# Designing a minibinder for a putative pre-16S rRNA nuclease

The target is a putative pre-16S rRNA nuclease from an unclassified Flavobacteriales bacterium, or possibly one domain of it.

Target sequence: MSKVIGIDYGKKRIGIAISDIDQKIAFPLITVENNKPIEILKKIIESEKVASIVVGVPINLDGSNTDATEMCFKFHLKLKKEFPKINHFVEDERLTSKLAKRFLNQSHKKKQRGNKKNVDKISASIILENFLIGLN

The site comprises a helical face (T69, E70, F73, K74, H76, L77, K80 and K81) and neighbouring loop residues between I59 and T66. The binder is 75 residues long and approaches it with its second and third helices.

Starting binder: LSLFGFVLLQAIRAARRGRRRGNYAEAFRALERLLDENPGLSDDDKERIVTAVMAALRAGDDDEESPEAIVRRIA

Backbone model:
């Protein structure tokens, strides 16, 4: 299993990114509604050679906890149980949503700037990219 | 002191140490390590510990409940 999945886990939606087989490049893959997320991930893992999953966890700089932090970490623990043969990691995502929004705002395609699905899968690819940089 | 209570106590203490150092990544790593090292905990107990640790970190500043008092209240 060679590819890495990156996840931006949200209450309503999940952004998913995937790497190349050499774990060098992160690609936005899909944004889905948060409805039976384990079943969606099983399908992706079955169709791809996946070695690792990384989940973004927003760690606040001012020390405050958020419901998002707890929710993302609990999802990470659930994935460890459901996919015990895969390696599991967390990545700090505090800046990731801001970077995804900044990337979209700099786009010349203004019609797509407000699309929340683009933000989620781009955020997942930034989470995954940051993780891949730490490997290399 | 139950396994749940012991692990919860250690998790709150470790997480607050990370917070005092300004290192929330350390707090999360310590929490994850404690859960991995205690496979006798049920999944429900692990989720209760995560919830309680997050609440303990959120409380933060003034009149903060001690880890021991939190364990007595929850465990």
């Amino acid at each position: 299993m060679s590819k890495v999945i990156g996840i931006d886990y949200g209450k309503k939606r999940i952004g998913i990114a995937i790497s190349d087989i050499d774990q060098k490049i992160a690609f936005p893959l899909i944004t889905v509604e948060n409805n039976k997320p384990i079943e969606i991930l099983k399908k992706i893992i079955e169709s791809e050679k996946v070695a690792s999953i990384v989940v973004g966890v927003p760690i606040n700089l001012d020390g405050s906890n958020t419901d998002a932090t707890e929710m993302c970490f609990k999802f990470h623990l659930k994935l460890k149980k459901e996919f015990p043969k895969i390696n599991h990691f967390v990545e700090d995502e505090r800046l990731t949503s801001k970077l995804a929004k900044r990337f979209l705002n700099q786009s010349h395609k203004k019609k797509q700037r407000g699309n929340k699905k683009n933000v989620d899968k781009i955020s997942a690819s930034i989470i995954l990219e940051n993780f891949l940089i730490g490997l290399n | 002191l139950s396994l749940f209570g012991f692990v919860l106590l250690q998790a709150i203490r470790a997480a607050r140490r990370g917070r005092r150092r300004g290192n929330y990544a350390e707090a999360f790593r310590a929490l994850e390590r404690l859960l991995d090292e205690n496979p006798g905990l049920s999944d429900d107990d692990k989720e209760r510990i995560v919830t309680a640790v997050m609440a303990a970190l959120r409380a933060g500043d003034d009149d903060e409940e001690s880890p021991e008092a939190i364990v007595r209240r929850i465990a």

Every structure and binding effect here is computed, not measured. Substitutions are always in the binder, and each design is compared with the template, the best design up to that point.

## 1. K46E

Q: Binder K46, in helix 3, makes no steady contact with the target. Would you keep the K46E variant or drop it?

A: Keep it; predicted binding improves. E46 forms a salt bridge with target K81, probably helping by placing a negative charge where a positive one stood. Binder E47 also comes to rest against target K74, while binder R58 loses its salt bridge to target D67. This design becomes the template.

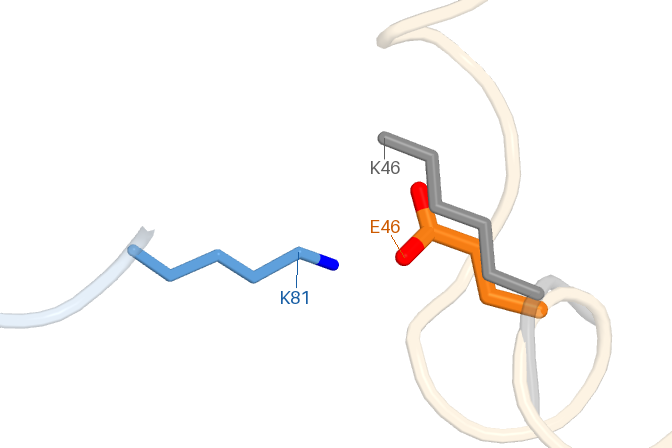
K46E beside target K81, with the old side chain gray, the new one orange and target residues blue. Here and below, any dashes link polar atoms that lie close in one sampled model; the discussion ignores those that don't recur across predictions.

## 2. F28V and E47N

Q: Binder F28, in helix 2, lies against target I59, T69 and F73, and binder E47 against target K74. Is it true that F28V with E47N would leave binding unaffected?

A: No, predicted binding drops sharply, and no reliable pose emerges. Valine may underfill the space the ring occupied, and asparagine removes a charge near lysine. Either or both could be responsible.

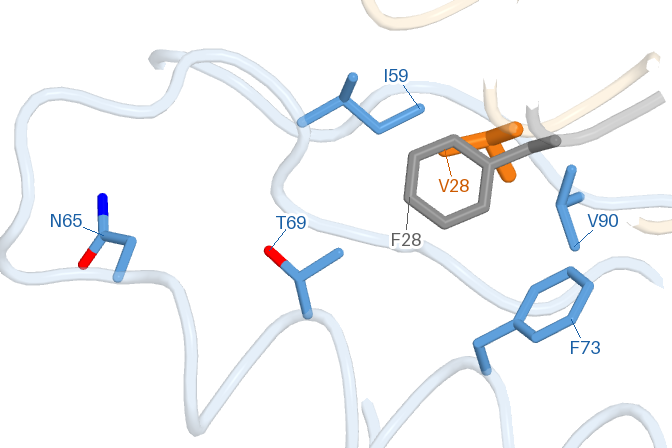
F28V with target I59, T69 and F73.

## 3. M54K and L57N

Q: In helix 3, binder M54 touches target T69 and E70, while L57 has no consistent partner. Is the M54K, L57N variant a stronger binder than the template, or a weaker one?

A: A much weaker one, by prediction, with no convincing placement on the target. Two hydrophobic side chains turn polar together, which could disturb the interface or the binder's own core.

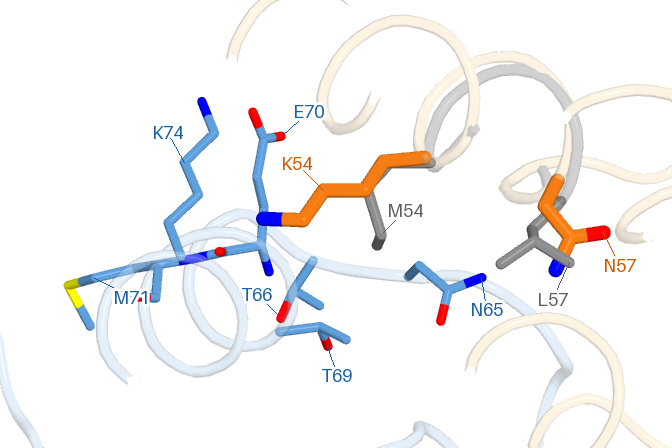
M54K and L57N, laid onto the earlier design's pose, near target T66, T69 and E70.

## 4. D43S

Q: Binder D43, in helix 3, sits against target K81 and forms a salt bridge with it. Could D43S cost the binder some of its grip?

A: No, the modelled grip tightens. S43 only grazes K81, but binder E46 now packs against that lysine, and the backbone of binder L41 hydrogen-bonds to it. With E46 supplying a charge, a second acid may have been in the way. D43S joins the template.

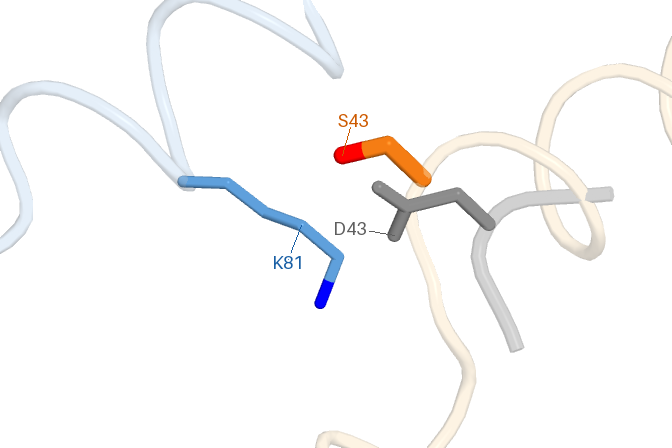
D43S beside target K81.

## 5. E47R

Q: Binder E47, in helix 3, rests on target K74. Would you keep the E47R variant or drop it?

A: Drop it; predicted binding suffers badly, and the pose becomes uncertain. Arginine reverses the charge next to a lysine, so repulsion is a likely cause.

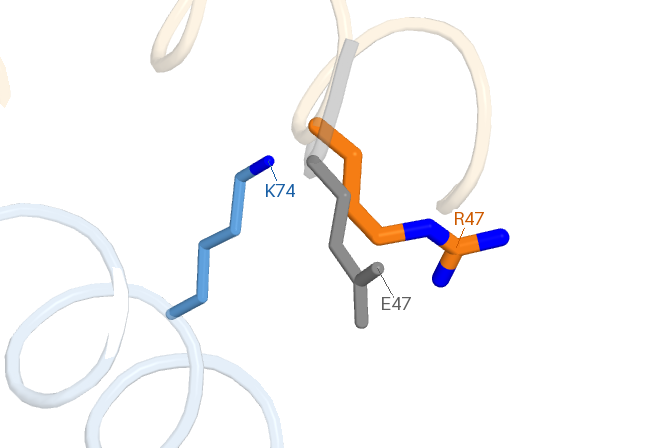
E47R beside target K74.

## 6. E32Q and L41Y

Q: Binder E32, in helix 2, touches and hydrogen-bonds to target H76 and forms a salt bridge with target K80. The binder's loop residue L41 reaches target K81 through its backbone. Would E32Q with L41Y leave binding unaffected?

A: No, computed binding falls steeply. Q32 leans on target F73 and loses both polar links, while Y41 keeps the backbone bond. Contacts also shift around the target's loop. The missing charge is a plausible cause, though the tyrosine may contribute.

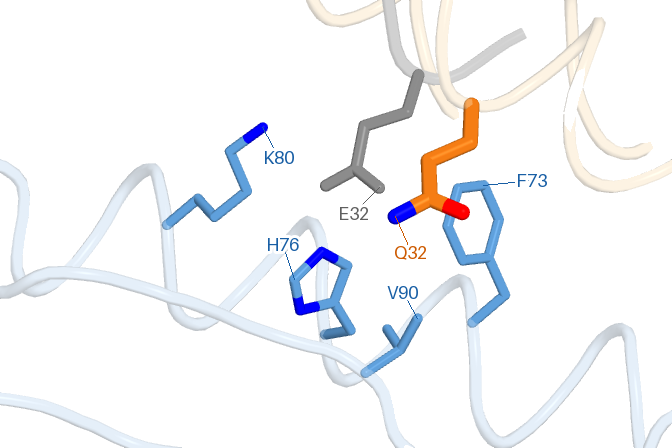
E32Q with target F73, H76 and K80.

## 7. T51S

Q: Binder T51, in helix 3, hydrogen-bonds to target E70 and K74. Which better describes the T51S variant, a stronger binder or a weaker one?

A: A weaker one, as modelled. Serine retains both hydrogen bonds, though binder L57 loses a contact the template makes with target L61. Threonine's methyl group may help seat the helix, but the local contacts do not explain the decline.

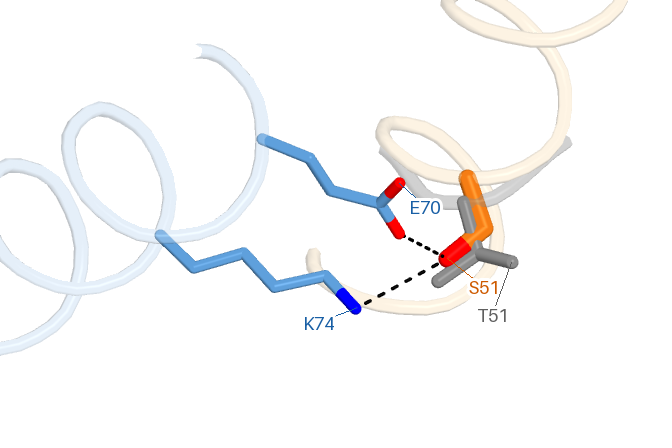
T51S with target E70 and K74.

## 8. E47M

Q: The template still has E47 against target K74. Could E47M loosen the binder's grip?

A: Yes, the predicted grip loosens greatly. M47 touches both K74 and target L77, so it gains a contact and still fares poorly. This suggests that negative charge matters more here than extra hydrophobic packing.

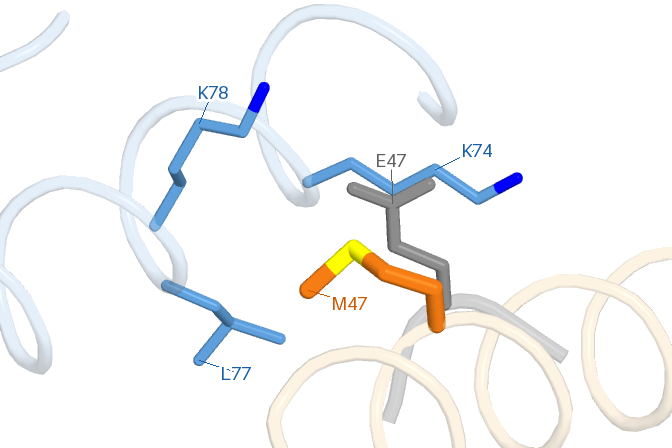
E47M with target K74, L77 and K78.

## 9. E32L

Q: Binder E32 links to target H76 and K80. Would you keep the E32L variant or drop it?

A: Drop it; binding is expected to be far weaker, and no dependable pose is found. Leucine can form neither the hydrogen bond nor the salt bridge. Since it is the only substitution, the case for an acid here grows.

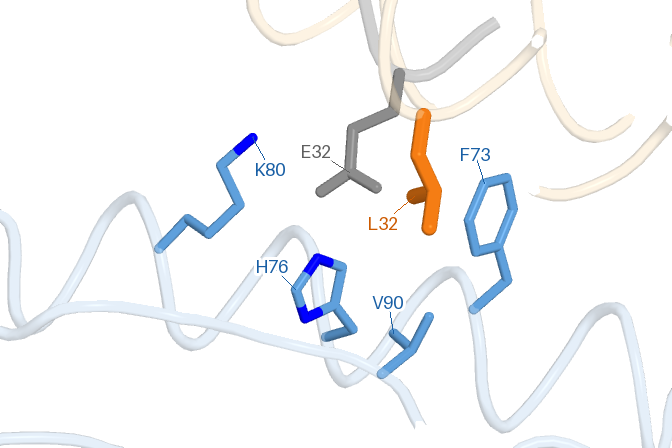
E32L with target F73, H76 and K80.

## 10. Y24L

Q: Binder Y24, in helix 2, lies against L61 in the target's loop. Is it true that Y24L would leave binding unaffected?

A: No, predicted binding drops. L24 merely brushes target I59, N60 and G63. Binder L57 and R58 lose their packing against the loop, although R58 gains a salt bridge to target E70. Leucine probably lacks the reach and broad surface of the ring.

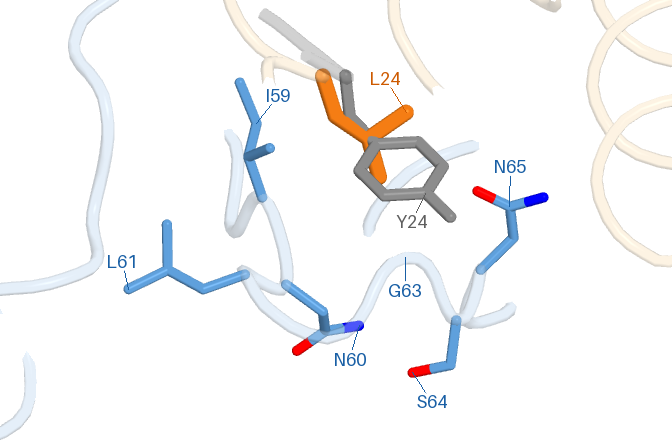
Y24L with target I59, N60, L61 and G63.

## 11. E47F

Q: E47F puts an aromatic ring in place of the glutamate touching target K74. Is this a stronger binder than the template, or a weaker one?

A: A far weaker one in the prediction, with no trustworthy pose. As with arginine and methionine, the negative charge is gone, which seems the likeliest shared cause.

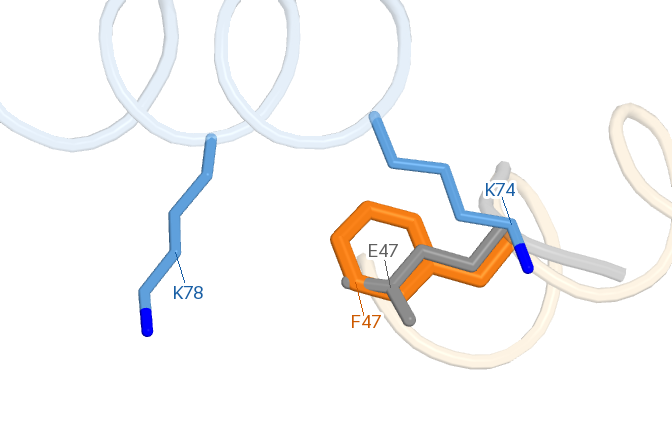
E47F with target K74 and K78.

## 12. R58Q

Q: Binder R58, in helix 3, touches and hydrogen-bonds to target T66. Could R58Q cost some grip?

A: No, the computed grip stays about as before. Glutamine makes the same contacts with T66, so the positive charge appears dispensable. Binder L57 parts from target L61 with no evident penalty. The template retains R58.

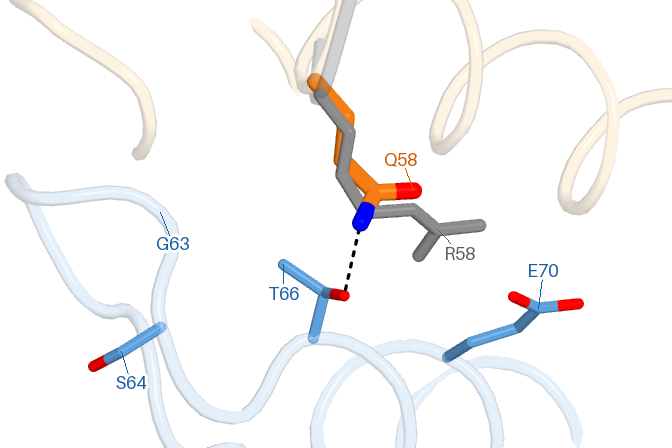
R58Q with target G63, T66 and E70.

## 13. E32D and E47D

Q: Binder E32 engages target H76 and K80, and binder E47 touches target K74. Would you keep or drop the variant with both E32D and E47D?

A: Keep it; predicted binding improves. D32 preserves the links to H76 and K80 and adds packing on target F73, while D47 stays against K74. Shorter acids may allow a closer fit without sacrificing charge, though neither substitution can be credited alone. Both enter the template.

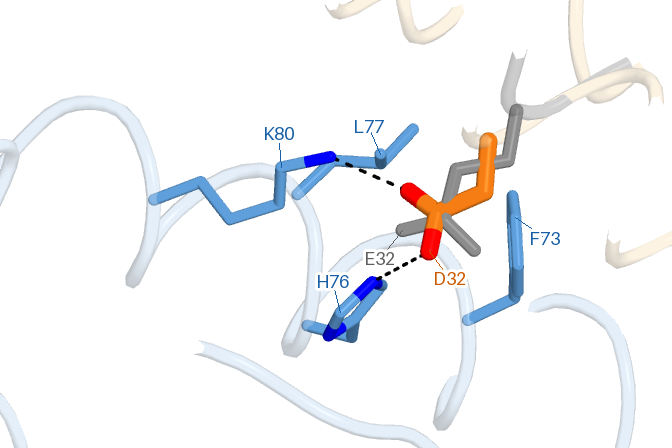
E32D with target F73, H76, L77 and K80.

## 14. V50T and R58K

Q: Binder V50, in helix 3, packs against target F73 and K74, while binder R58 now only skims target G63. Would V50T with R58K leave binding unaffected?

A: No, modelled binding declines. T50 keeps both contacts and K58 rests on target T66, so the contacts offer little explanation. A hydroxyl may be unwelcome beside F73, but this design cannot separate the two substitutions.

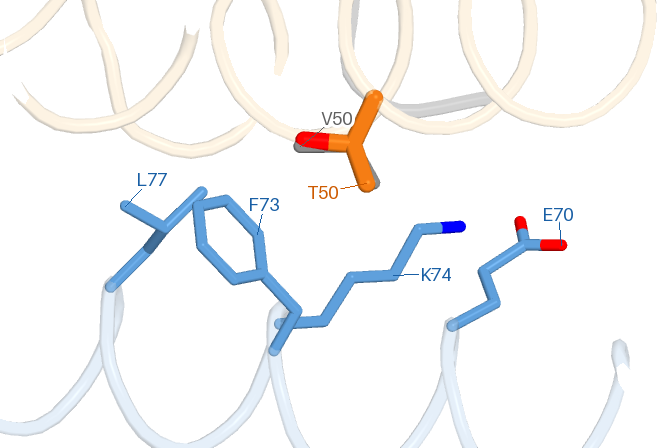
V50T with target E70, F73, K74 and L77.

## 15. V50T

Q: With binder V50 against target F73 and K74, does V50T alone give a stronger binder or a weaker one?

A: A weaker one, by prediction. T50 touches K74 but no longer F73, and binder R58 gains a hydrogen bond to target T66. Threonine is about valine's size and fares worse in both designs, suggesting that this spot prefers a nonpolar side chain.

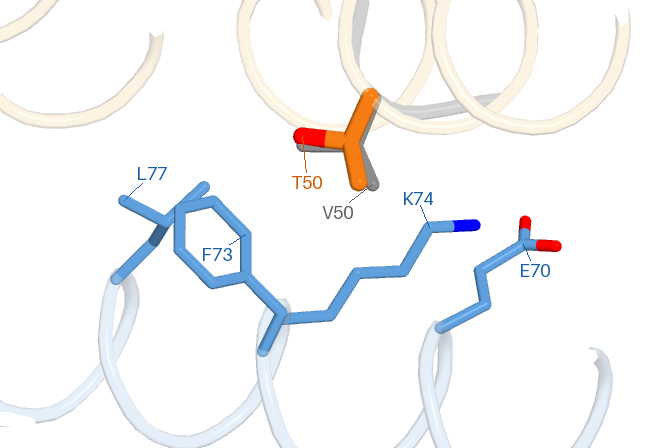
V50T with target E70, F73, K74 and L77.

## 16. L31Q

Q: Binder L31, in helix 2, sits against target F73. Could L31Q cost the binder some of its hold?

A: Yes, the predicted hold weakens drastically, leaving no credible pose. A polar amide probably suits the hydrophobic surroundings of F73 poorly.

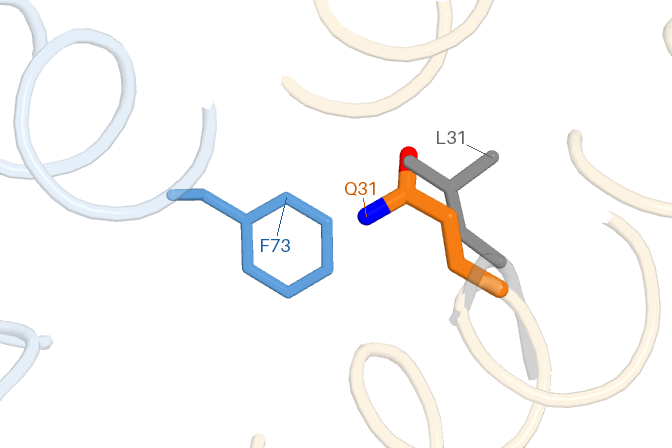
L31Q beside target F73.

## 17. T51S and R58K

Q: Binder T51 hydrogen-bonds to target E70 and K74, and binder R58 grazes target G63. Would you keep or drop T51S with R58K?

A: Either way; predicted binding hardly shifts. S51 keeps both bonds, K58 touches target T66, and binder D47 gains a salt bridge to target K78. T51S alone did worse on an earlier template, so lysine or the intervening substitutions may offset its cost. The template is unchanged.

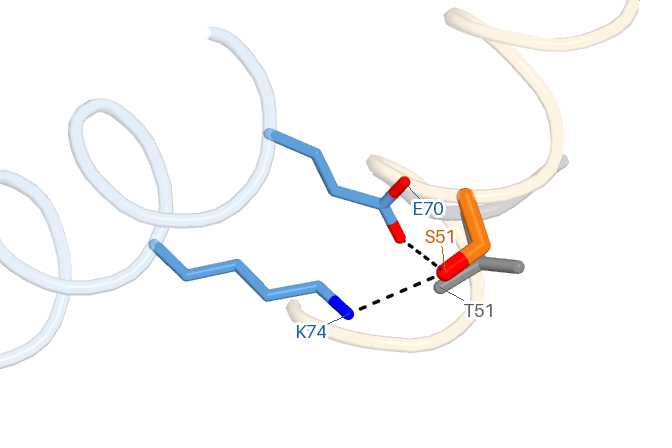
T51S with target E70 and K74.

## The resulting binder

The best is design 13, which carries E32D, D43S, K46E and E47D. It is predicted to bind far better than the starting binder, with a confidently modelled interface.

Final binder: LSLFGFVLLQAIRAARRGRRRGNYAEAFRALDRLLDENPGLSSDDEDRIVTAVMAALRAGDDDEESPEAIVRRIA

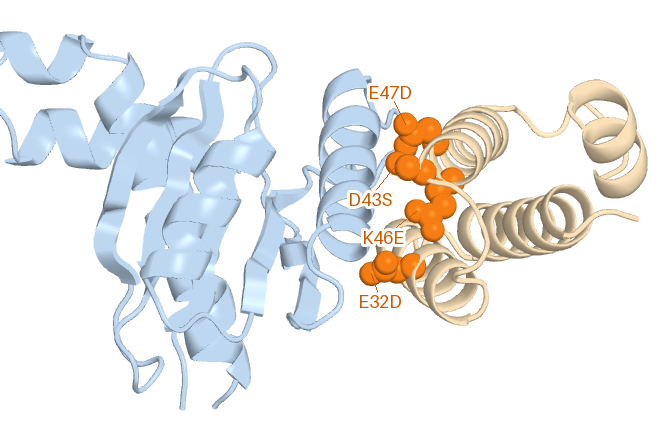
The final complex, with the target pale blue, the binder pale orange and side chains that differ from the start as orange spheres.

## What this target wants

The predictions favor hydrophobic cover for target F73, supplied by binder F28, L31 and V50, with L35 on target L77 and M54 on target T69 and E70. Polar replacements at 31 and 50 fare worse. The evidence for F28 and M54 comes only from paired substitutions, and L35 is untested. At the target's loop, binder Y24 is preferred to leucine.

Around this core, they favor acids facing the target's lysines: binder D32 at H76 and K80, E46 at K81, and D47 at K74. Binder D36 also pairs with K80 but is untested. With E46 present, serine suits position 43 better than aspartate. Threonine is the safer choice at 51, bonding to target E70 and K74, while 58 appears to tolerate other long polar side chains.

Above all, avoid removing the negative charge at binder positions 32 and 47. Every design that does so is predicted to bind far worse, even when it gains contacts.